Interviewer: The target is a thioesterase from Alphaproteobacteria: MTDLPAPHISSPIAIDPGWVDYNGHVNMAFYAVIMDRGGDEMYALVGLGEDYARRARHTTYTAEVHICYRRELKLGDSVRVHTRLLDADAKRMVLFHEIHHAEGWIAATAEELLLHIDMGGPRVVPFPPEIAARLSALKQAHADLPRPAQAGRSISLSNTAA

The starting design is a 67-residue minibinder: GKIEVFMKILPTDDDYYLILEVEFVVDGKIFRKDILVKAKDPNFNKLMIIAYFESMEDAEFRALFDN

This is the structural model for those sequences.
């Protein structure tokens, strides 16, 4: 069975000693690194990521992000990142990430607007048809997930199609 | 909920640099800072995030939390 996960759940991520201050508490900047690492695993499901960038010279640039910090992470903690696709159009996508602690609580959330980029320009370009189809399928797979309270506060896709 | 960060990428006239506009909200107080980001490569998203948050640990940002 190759059903799309809803949401995508990353492999476990152990808190790196380099992410913490001398009190063992994770610096706020590394919450974003953790979420980005987890989200990279979902990229493979839609044909984005390192192999795609190398082959096609296309990537994604983060244009906007809204991070909500809810609970402190410490050295010794283990987390998994939940990632879901909130929306997409011909050239853009909106992701929502959650850092889930092994004990069951959410440490932080992020809503992220990404633009599909031709690195030769650079310029914003439409997703190739095969990736666009996978994004559409992922959006459908995630459509029944409850909408996060933090989503949509400052980031939205307001057009019908480019 | 008590701490929120909004980040937005703005262009510059120099293709080598972008401006990272940051709005930081702590207990209803709003602080805004523009940070010049040097990265111009395929991994710019990761480099941008790291550079931005490392810049927030300077003395200027620590003053926001000393109360």
């Amino acid at each position: 069975m190759t059903d799309l996960p809803a949401p995508h759940i990353s492999s476990p991520i152990a808190i790196d000693p380099g992410w913490v201050d001398y009190n063992g508490h994770v610096n706020m900047a590394f919450y974003a690194v953790i979420m980005d690492r987890g989200g990279d695993e979902m990229y493979a499901l839609v044909g984005l990521g390192e192999d795609y960038a190398r082959r096609a010279r296309h990537t994604t640039y983060t244009a906007e992000v809204h991070i909500c910090y809810r609970r402190e992470l410490k050295l010794g903690d283990s987390v998994r990142v939940h990632t879901r696709l909130l929306d997409a159009d011909a050239k853009r996508m909106v992701l929502f990430h959650e850092i889930h602690h092994a004990e069951g609580w959410i440490a932080a959330t992020a809503e992220e607007l990404l633009l599909h980029i031709d690195m030769g320009g650079p310029r914003v370009v439409p997703f190739p048809p095969e990736i666009a189809a996978r994004l559409s399928a992922l959006k459908q797979a995630h459509a029944d997930l409850p909408r996060p309270a933090q989503a949509g506060r400052s980031i939205s896709l307001s057009n019908t199609a480019a | 909920g008590k701490i929120e960060v909004f980040m937005k990428i703005l262009p510059t006239d120099d293709d080598y640099y972008l401006i990272l506009e940051v709005e930081f909200v702590v207990d209803g107080k709003i602080f805004r800072k523009d940070i010049l980001v040097k990265a111009k490569d395929p991994n710019f998203n990761k480099l941008m995030i790291i550079a931005y948050f490392e810049s927030m640990e300077d003395a200027e940002f620590r003053a926001l939390f000393d109360n």

Where do they meet?

Designer: The binder's first strand pairs with the target strand running from Ala63 to Tyr69, and its first helix lies against the target helix around Ala32 and Asp36. These structures and all effects on binding are computed, so they are plausible guesses rather than measurements.

Interviewer: Binder Met7 rests against target Val65 and pairs with its backbone. Would you expect Met7 to Glu to loosen the binder's hold?

Designer: Yes, the predicted hold loosens. The variant has no reliable placement, so its contacts are uncertain, but a charge probably suits nonpolar Val65 poorly.

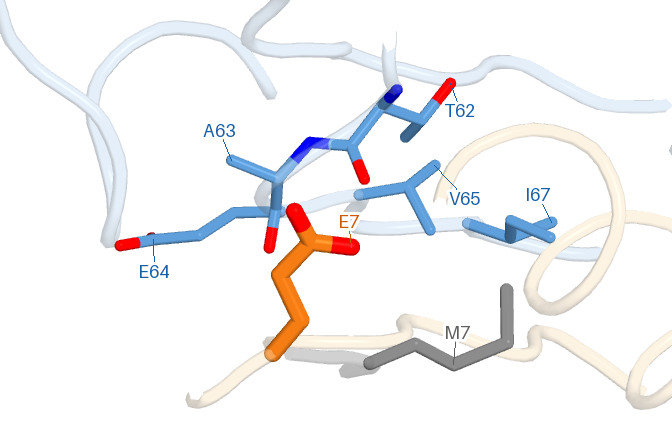
Met7 to Glu, overlaid on the earlier pose near target Val65 and Ile67, with the old side chain gray, the new orange and target residues blue. Each close-up shows one of several predicted models, with close polar atoms joined by dashes; the discussion ignores those that don't recur across predictions.

Interviewer: Binder Phe53 touches target Ala29 and Ala32. I'm tempted to drop Phe53 to Glu. Would I miss a better binder?

Designer: Yes, predicted binding is far better, and this becomes the working design. Glu53 has no lasting target contact, but the binder shifts, bringing its Ile9 against target Thr62 and its Asp41 and Pro42 to target Tyr61. Removing the ring may allow better seating.

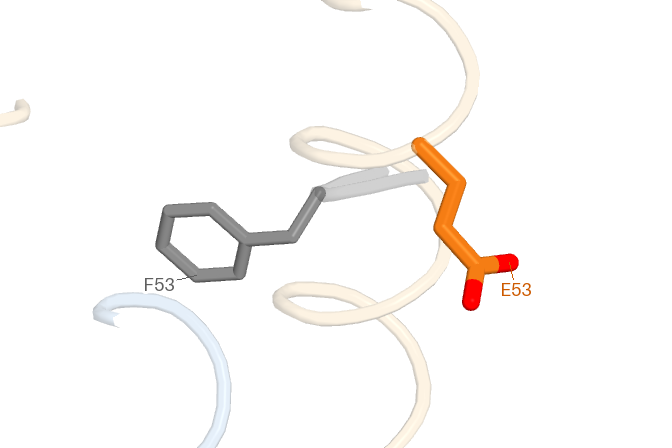
Phe53 to Glu, with the old binder overlaid on the new pose.

Interviewer: Binder Ile9 touches target Thr62 and pairs with the backbone of Ala63. Should Ile9 to Val be avoided?

Designer: Not necessarily; it's predicted to be neutral. Valine keeps both contacts and also leans on target Ala63, so a smaller branched side chain seems sufficient. Ile9 stays.

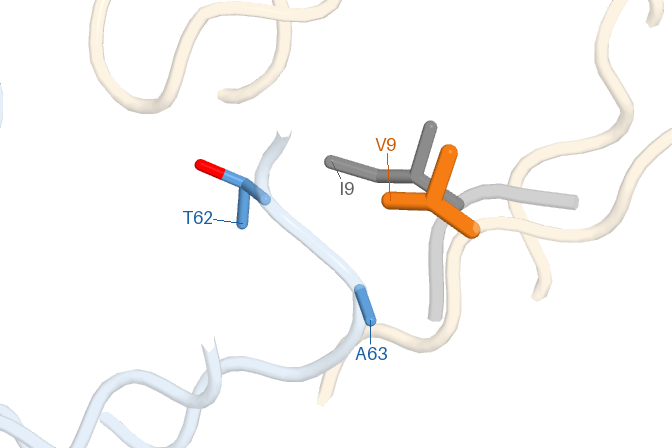
Ile9 to Val beside target Thr62 and Ala63.

Interviewer: Binder Lys8 lies against target Glu64. Where does Lys8 to Leu stand relative to the working design?

Designer: Behind it in predicted binding. Leucine still touches Glu64 but cannot complement its negative charge, which may explain the decline. Binder Asp41 also loses its hydrogen bond to target Tyr61.

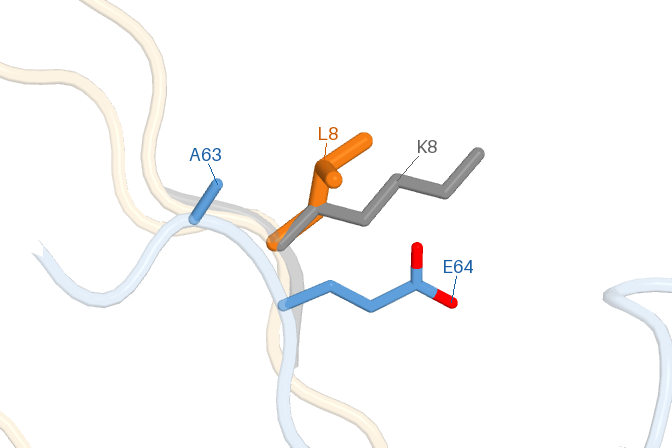
Lys8 to Leu beside target Ala63 and Glu64.

Interviewer: Asp15, in a binder loop, has no regular target partner. Would Asp15 to Pro loosen the hold?

Designer: No, it tightens the modelled hold and joins the working design. Pro15 has no partner either, so the effect seems indirect, perhaps through a stiffer loop. Elsewhere contacts come and go, with binder Phe44 now reaching target Met35.

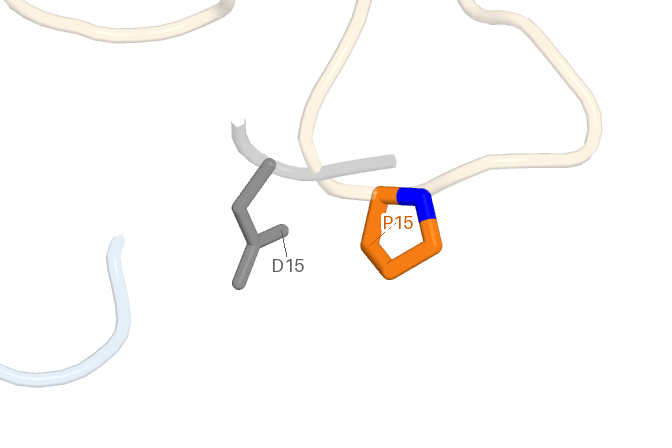
Asp15 to Pro, with no target residue close enough to show.

Interviewer: Binder Ile9 meets target Ala63, Pro42 meets target Tyr61 and Thr62, and Phe65 meets target Met28. Would skipping a variant with Ile9 to Gln, Pro42 to Trp and Phe65 to His mean missing a better binder?

Designer: No, drop it; predicted binding declines. Gln9 adds a hydrogen bond to target Thr62's backbone, but Trp42 and His65 only graze the old partners. Those losses may outweigh the gain, though no single swap can be blamed.

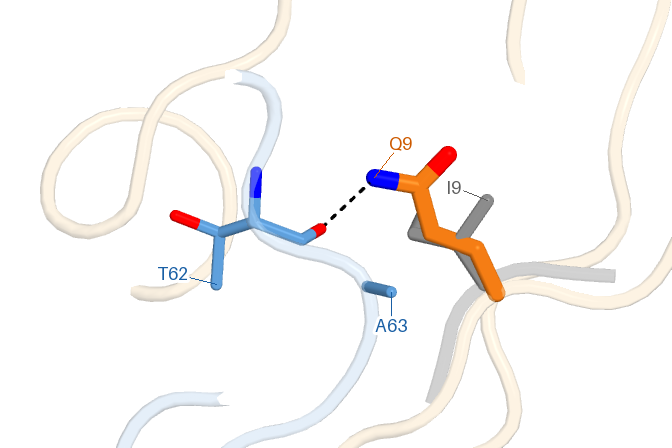
Ile9 to Gln beside target Thr62 and Ala63.

Interviewer: Binder Glu4 contacts target His66 and Cys68, Phe24 touches target Met28, and Asp41 brushes target Tyr61. Should Glu4 to Gln with Phe24 to Met and Asp41 to Leu be avoided?

Designer: Yes, computed binding drops sharply. Gln4 keeps its partners and adds target Ile155, and Leu41 finds target Met119, but Met24 hardly reaches Met28. Losing that packing or the negative charges could be responsible.

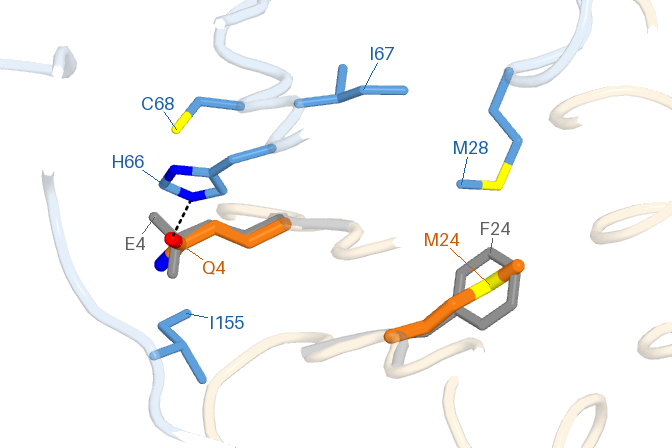
Glu4 to Gln and Phe24 to Met, with target Met28, His66, Cys68 and Ile155.

Interviewer: Binder Phe44 nestles among target Ala32, Met35, Val65, Ile67 and their neighbours. Binder Asn43 skims target Asp36 and Thr62, and Leu47 touches that threonine. Where does Asn43 to Glu with Phe44 to Tyr and Leu47 to Val stand?

Designer: Far behind the working design, by prediction. Glu43 and Val47 hold no target contact, and Tyr44 loses target Met35 and Ile67, among others. The hydroxyl may fit this largely nonpolar pocket badly, but the other swaps could matter as much.

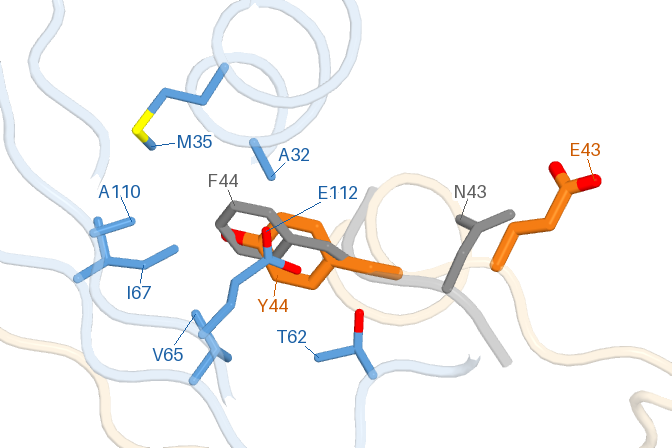
Phe44 to Tyr and Asn43 to Glu, with target Ala32, Met35, Thr62 and Val65.

Interviewer: In that same pocket, would you expect Phe44 to Leu alone to loosen the hold?

Designer: No, the predicted hold is about unchanged, and Phe44 stays. Leucine still reaches target Ala32, Met35, Val65 and Glu112, so an aromatic ring appears unnecessary.

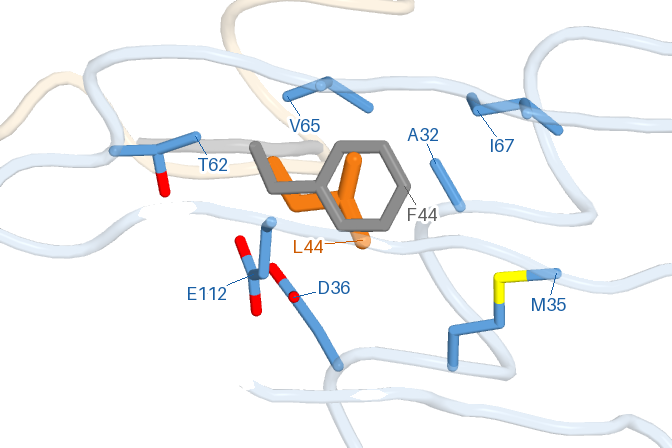
Phe44 to Leu among target Ala32, Met35, Val65 and Glu112.

Interviewer: Binder Phe6 touches target His66 and Arg153, Phe24 touches target Met28, and Phe44 fills the pocket. I'm tempted to drop Phe6 to Leu with Phe24 to Ile and Phe44 to Val. Would I miss anything?

Designer: No, binding is expected to decline. Leu6 keeps His66 and finds new neighbours, but Ile24 leaves Met28, and Val44 touches only target Thr62. Shrinking these side chains together may sacrifice too much packing.

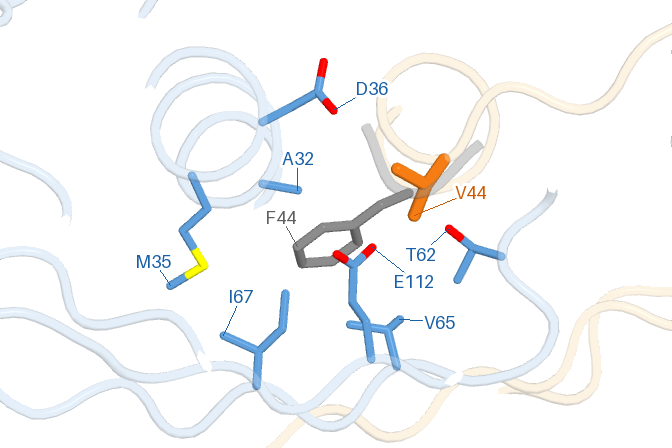
Phe44 to Val, with target Ala32, Met35, Thr62 and Val65.

Interviewer: Binder Glu4 hydrogen-bonds to target His66, Val5 pairs with target Ile67, and Glu23 has no stable partner. Should Glu4 to Ser with Val5 to Tyr and Glu23 to Trp be avoided?

Designer: Yes, predicted binding falls steeply. Tyr5 keeps Ile67 and Trp23 reaches target Ile155, but Ser4 loses the His66 bond. Binder Pro42 and Phe44 also lose their backbone bonds to target Thr62, suggesting a wider disturbance.

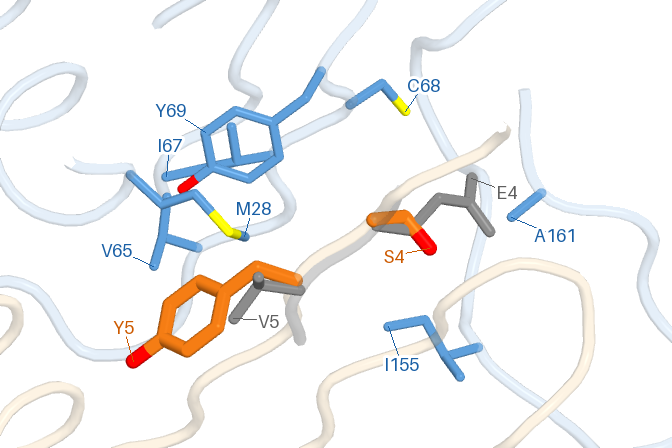
Val5 to Tyr and Glu4 to Ser near target Ile67, Cys68 and Tyr69.

Interviewer: Back to binder Phe6, against target His66 and Arg153. Where does Phe6 to Tyr stand?

Designer: Level with the working design in the predictions, so Phe6 remains. Tyrosine hydrogen-bonds to target His66 and trades Arg153 for Ser154 and Ile155. The new bond may merely replace one to water.

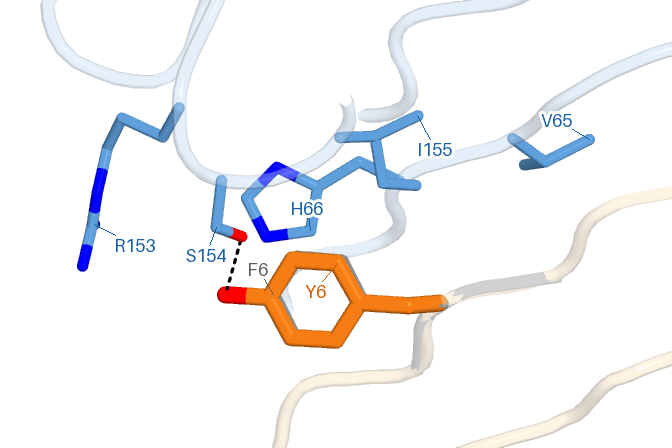
Phe6 to Tyr near target His66, Arg153, Ser154 and Ile155.

Interviewer: Binder Ile9 now both touches and pairs with target Ala63. With Pro15 present, would Ile9 to Val loosen the hold?

Designer: No, the modelled hold is again much the same. Valine preserves both contacts, so the extra carbon seems to add little. Ile9 stays.

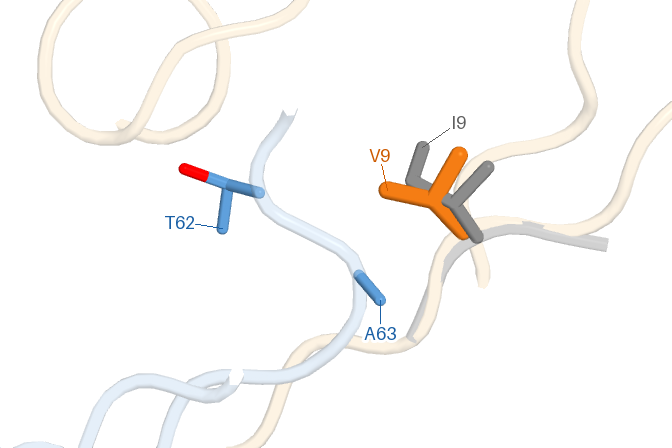
Ile9 to Val next to target Thr62 and Ala63.

Interviewer: Binder Pro42 meets target Tyr61 and Thr62, Phe44 occupies the pocket, and Asn45 contacts target Ala32, Val33 and Asp36. Would dropping Pro42 to Ala with Phe44 to Leu and Asn45 to Gly mean missing a better binder?

Designer: Yes, keep it; it's predicted to bind better and becomes the working design. Ala42 retains its partners, Leu44 sits in the pocket, and Gly45 keeps only a backbone bond to Asp36. Binder Pro15 and Tyr16 now reach target Pro122. Smaller residues may let the binder settle differently. Leu44 alone is neutral, which points to the other swaps or the combination.

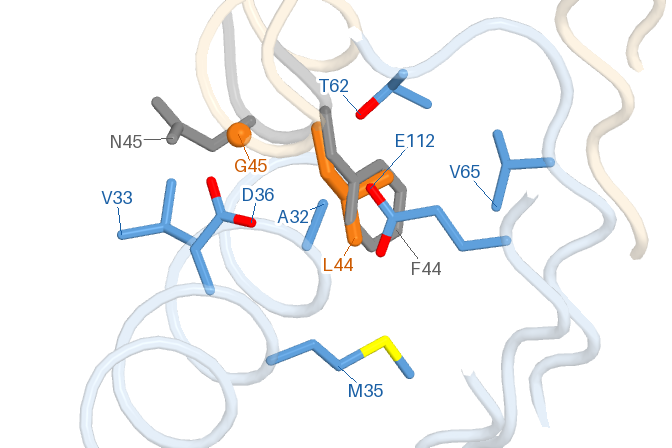
Phe44 to Leu and Asn45 to Gly among target Ala32, Val33, Met35 and Asp36.

Interviewer: Binder Lys8 touches target Glu64, Arg32 has no consistent partner, and Met48 lies on target Met28, Ala29 and Ala32. Should Lys8 to Tyr with Arg32 to Phe and Met48 to Tyr be avoided?

Designer: Yes, expected binding is far weaker. Both tyrosines keep the old partners, and Tyr48 adds target Ile67, so their contacts don't explain it. Losing the charge beside Glu64 may contribute, as with Lys8 to Leu.

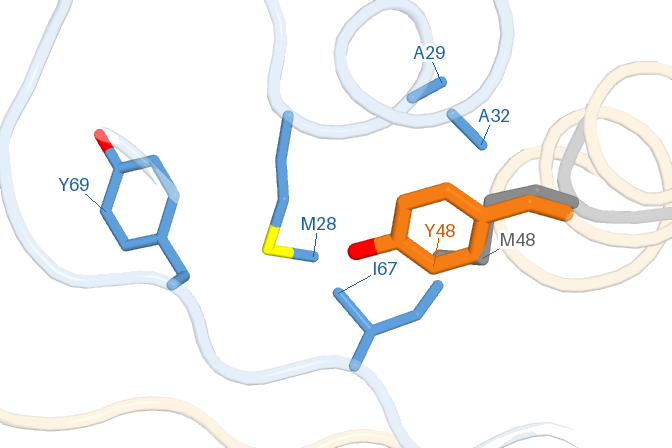
Met48 to Tyr near target Met28, Ala29, Ala32 and Ile67.

Interviewer: Binder Pro15 touches target Pro122, while Ala39 and, faintly, Lys40 touch target Tyr61. Where does Pro15 to Tyr with Ala39 to Leu and Lys40 to Tyr stand?

Designer: Far behind in computed binding. The binder shifts, none of the new residues holds a contact, and its Ile9 and Leu18 come off target Tyr61. These loops may not tolerate the combined bulk or the loss of proline.

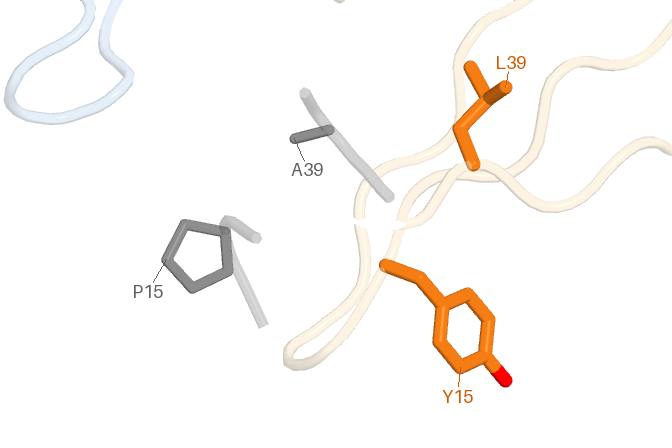
Ala39 to Leu and Pro15 to Tyr, with the old binder overlaid on the new pose.

Interviewer: Binder Tyr16 also rests on target Pro122. Would Tyr16 to Gln loosen the hold?

Designer: No, the predicted hold is essentially unchanged. Glutamine only brushes target Gly121 and Pro122, suggesting the ring's contact contributes little. Tyr16 stays.

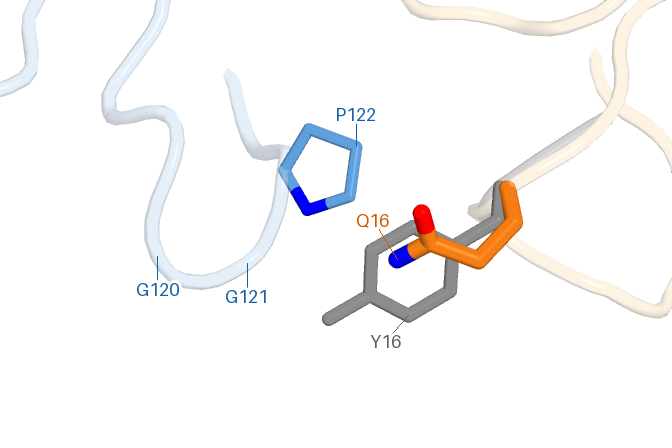
Tyr16 to Gln near target Gly120, Gly121 and Pro122.

Interviewer: Binder Leu44 contacts target Ala32, Met35, Asp36, Val65 and Glu112. If I drop Leu44 to Val, do I miss a better binder?

Designer: No, it's predicted to bind about the same, so Leu44 stays. Valine loses target Ala32 and Met35 but keeps the others and leans on Thr62. A new hydrogen bond from binder Asn43 to target Asp36 may compensate. This also cautions against blaming Val44 alone in the earlier combination.

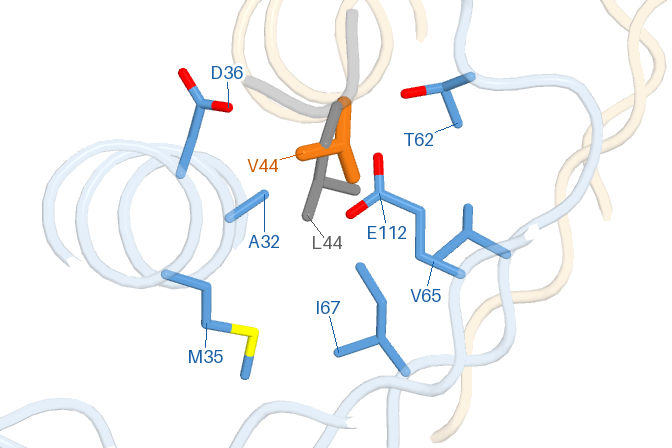
Leu44 to Val among target Asp36, Thr62, Val65 and Glu112.

Interviewer: Which design is best overall?

Designer: The one carrying Asp15 to Pro, Pro42 to Ala, Phe44 to Leu, Asn45 to Gly and Phe53 to Glu. It is predicted to bind far better than the start, with a confidently modelled interface.

Its sequence is: GKIEVFMKILPTDDPYYLILEVEFVVDGKIFRKDILVKAKDANLGKLMIIAYEESMEDAEFRALFDN

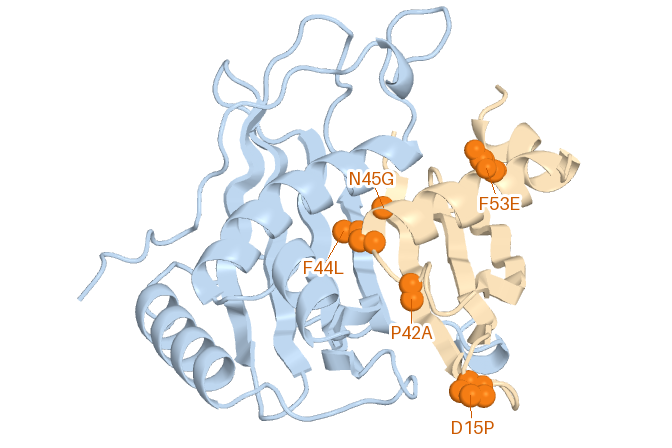
The final complex, with the target pale blue, the binder pale orange and side chains that differ from the start as orange spheres.

Interviewer: So what does this target want from a binder?

Designer: The predictions favor a strand whose Ile3, Val5, Met7 and Ile9 pair with the backbone of target Tyr69, Ile67, Val65 and Ala63. Along it, they prefer nonpolar Met7 to glutamate and positive Lys8 to leucine, while accepting Phe or Tyr at 6 and Ile or Val at 9.

In the binder's helix, they favor a nonpolar residue at 44, not necessarily large, and Glu over Phe at 53. They also favor Pro15 and, as a set, Ala42, Leu44 and Gly45, whose backbones bond to target Thr62 or Asp36.

They disfavor combinations that pull binder Phe24 off target Met28 or put bulky residues in the loop facing target Tyr61, though individual blame there is uncertain. How the whole binder sits seems to matter more than any one added contact.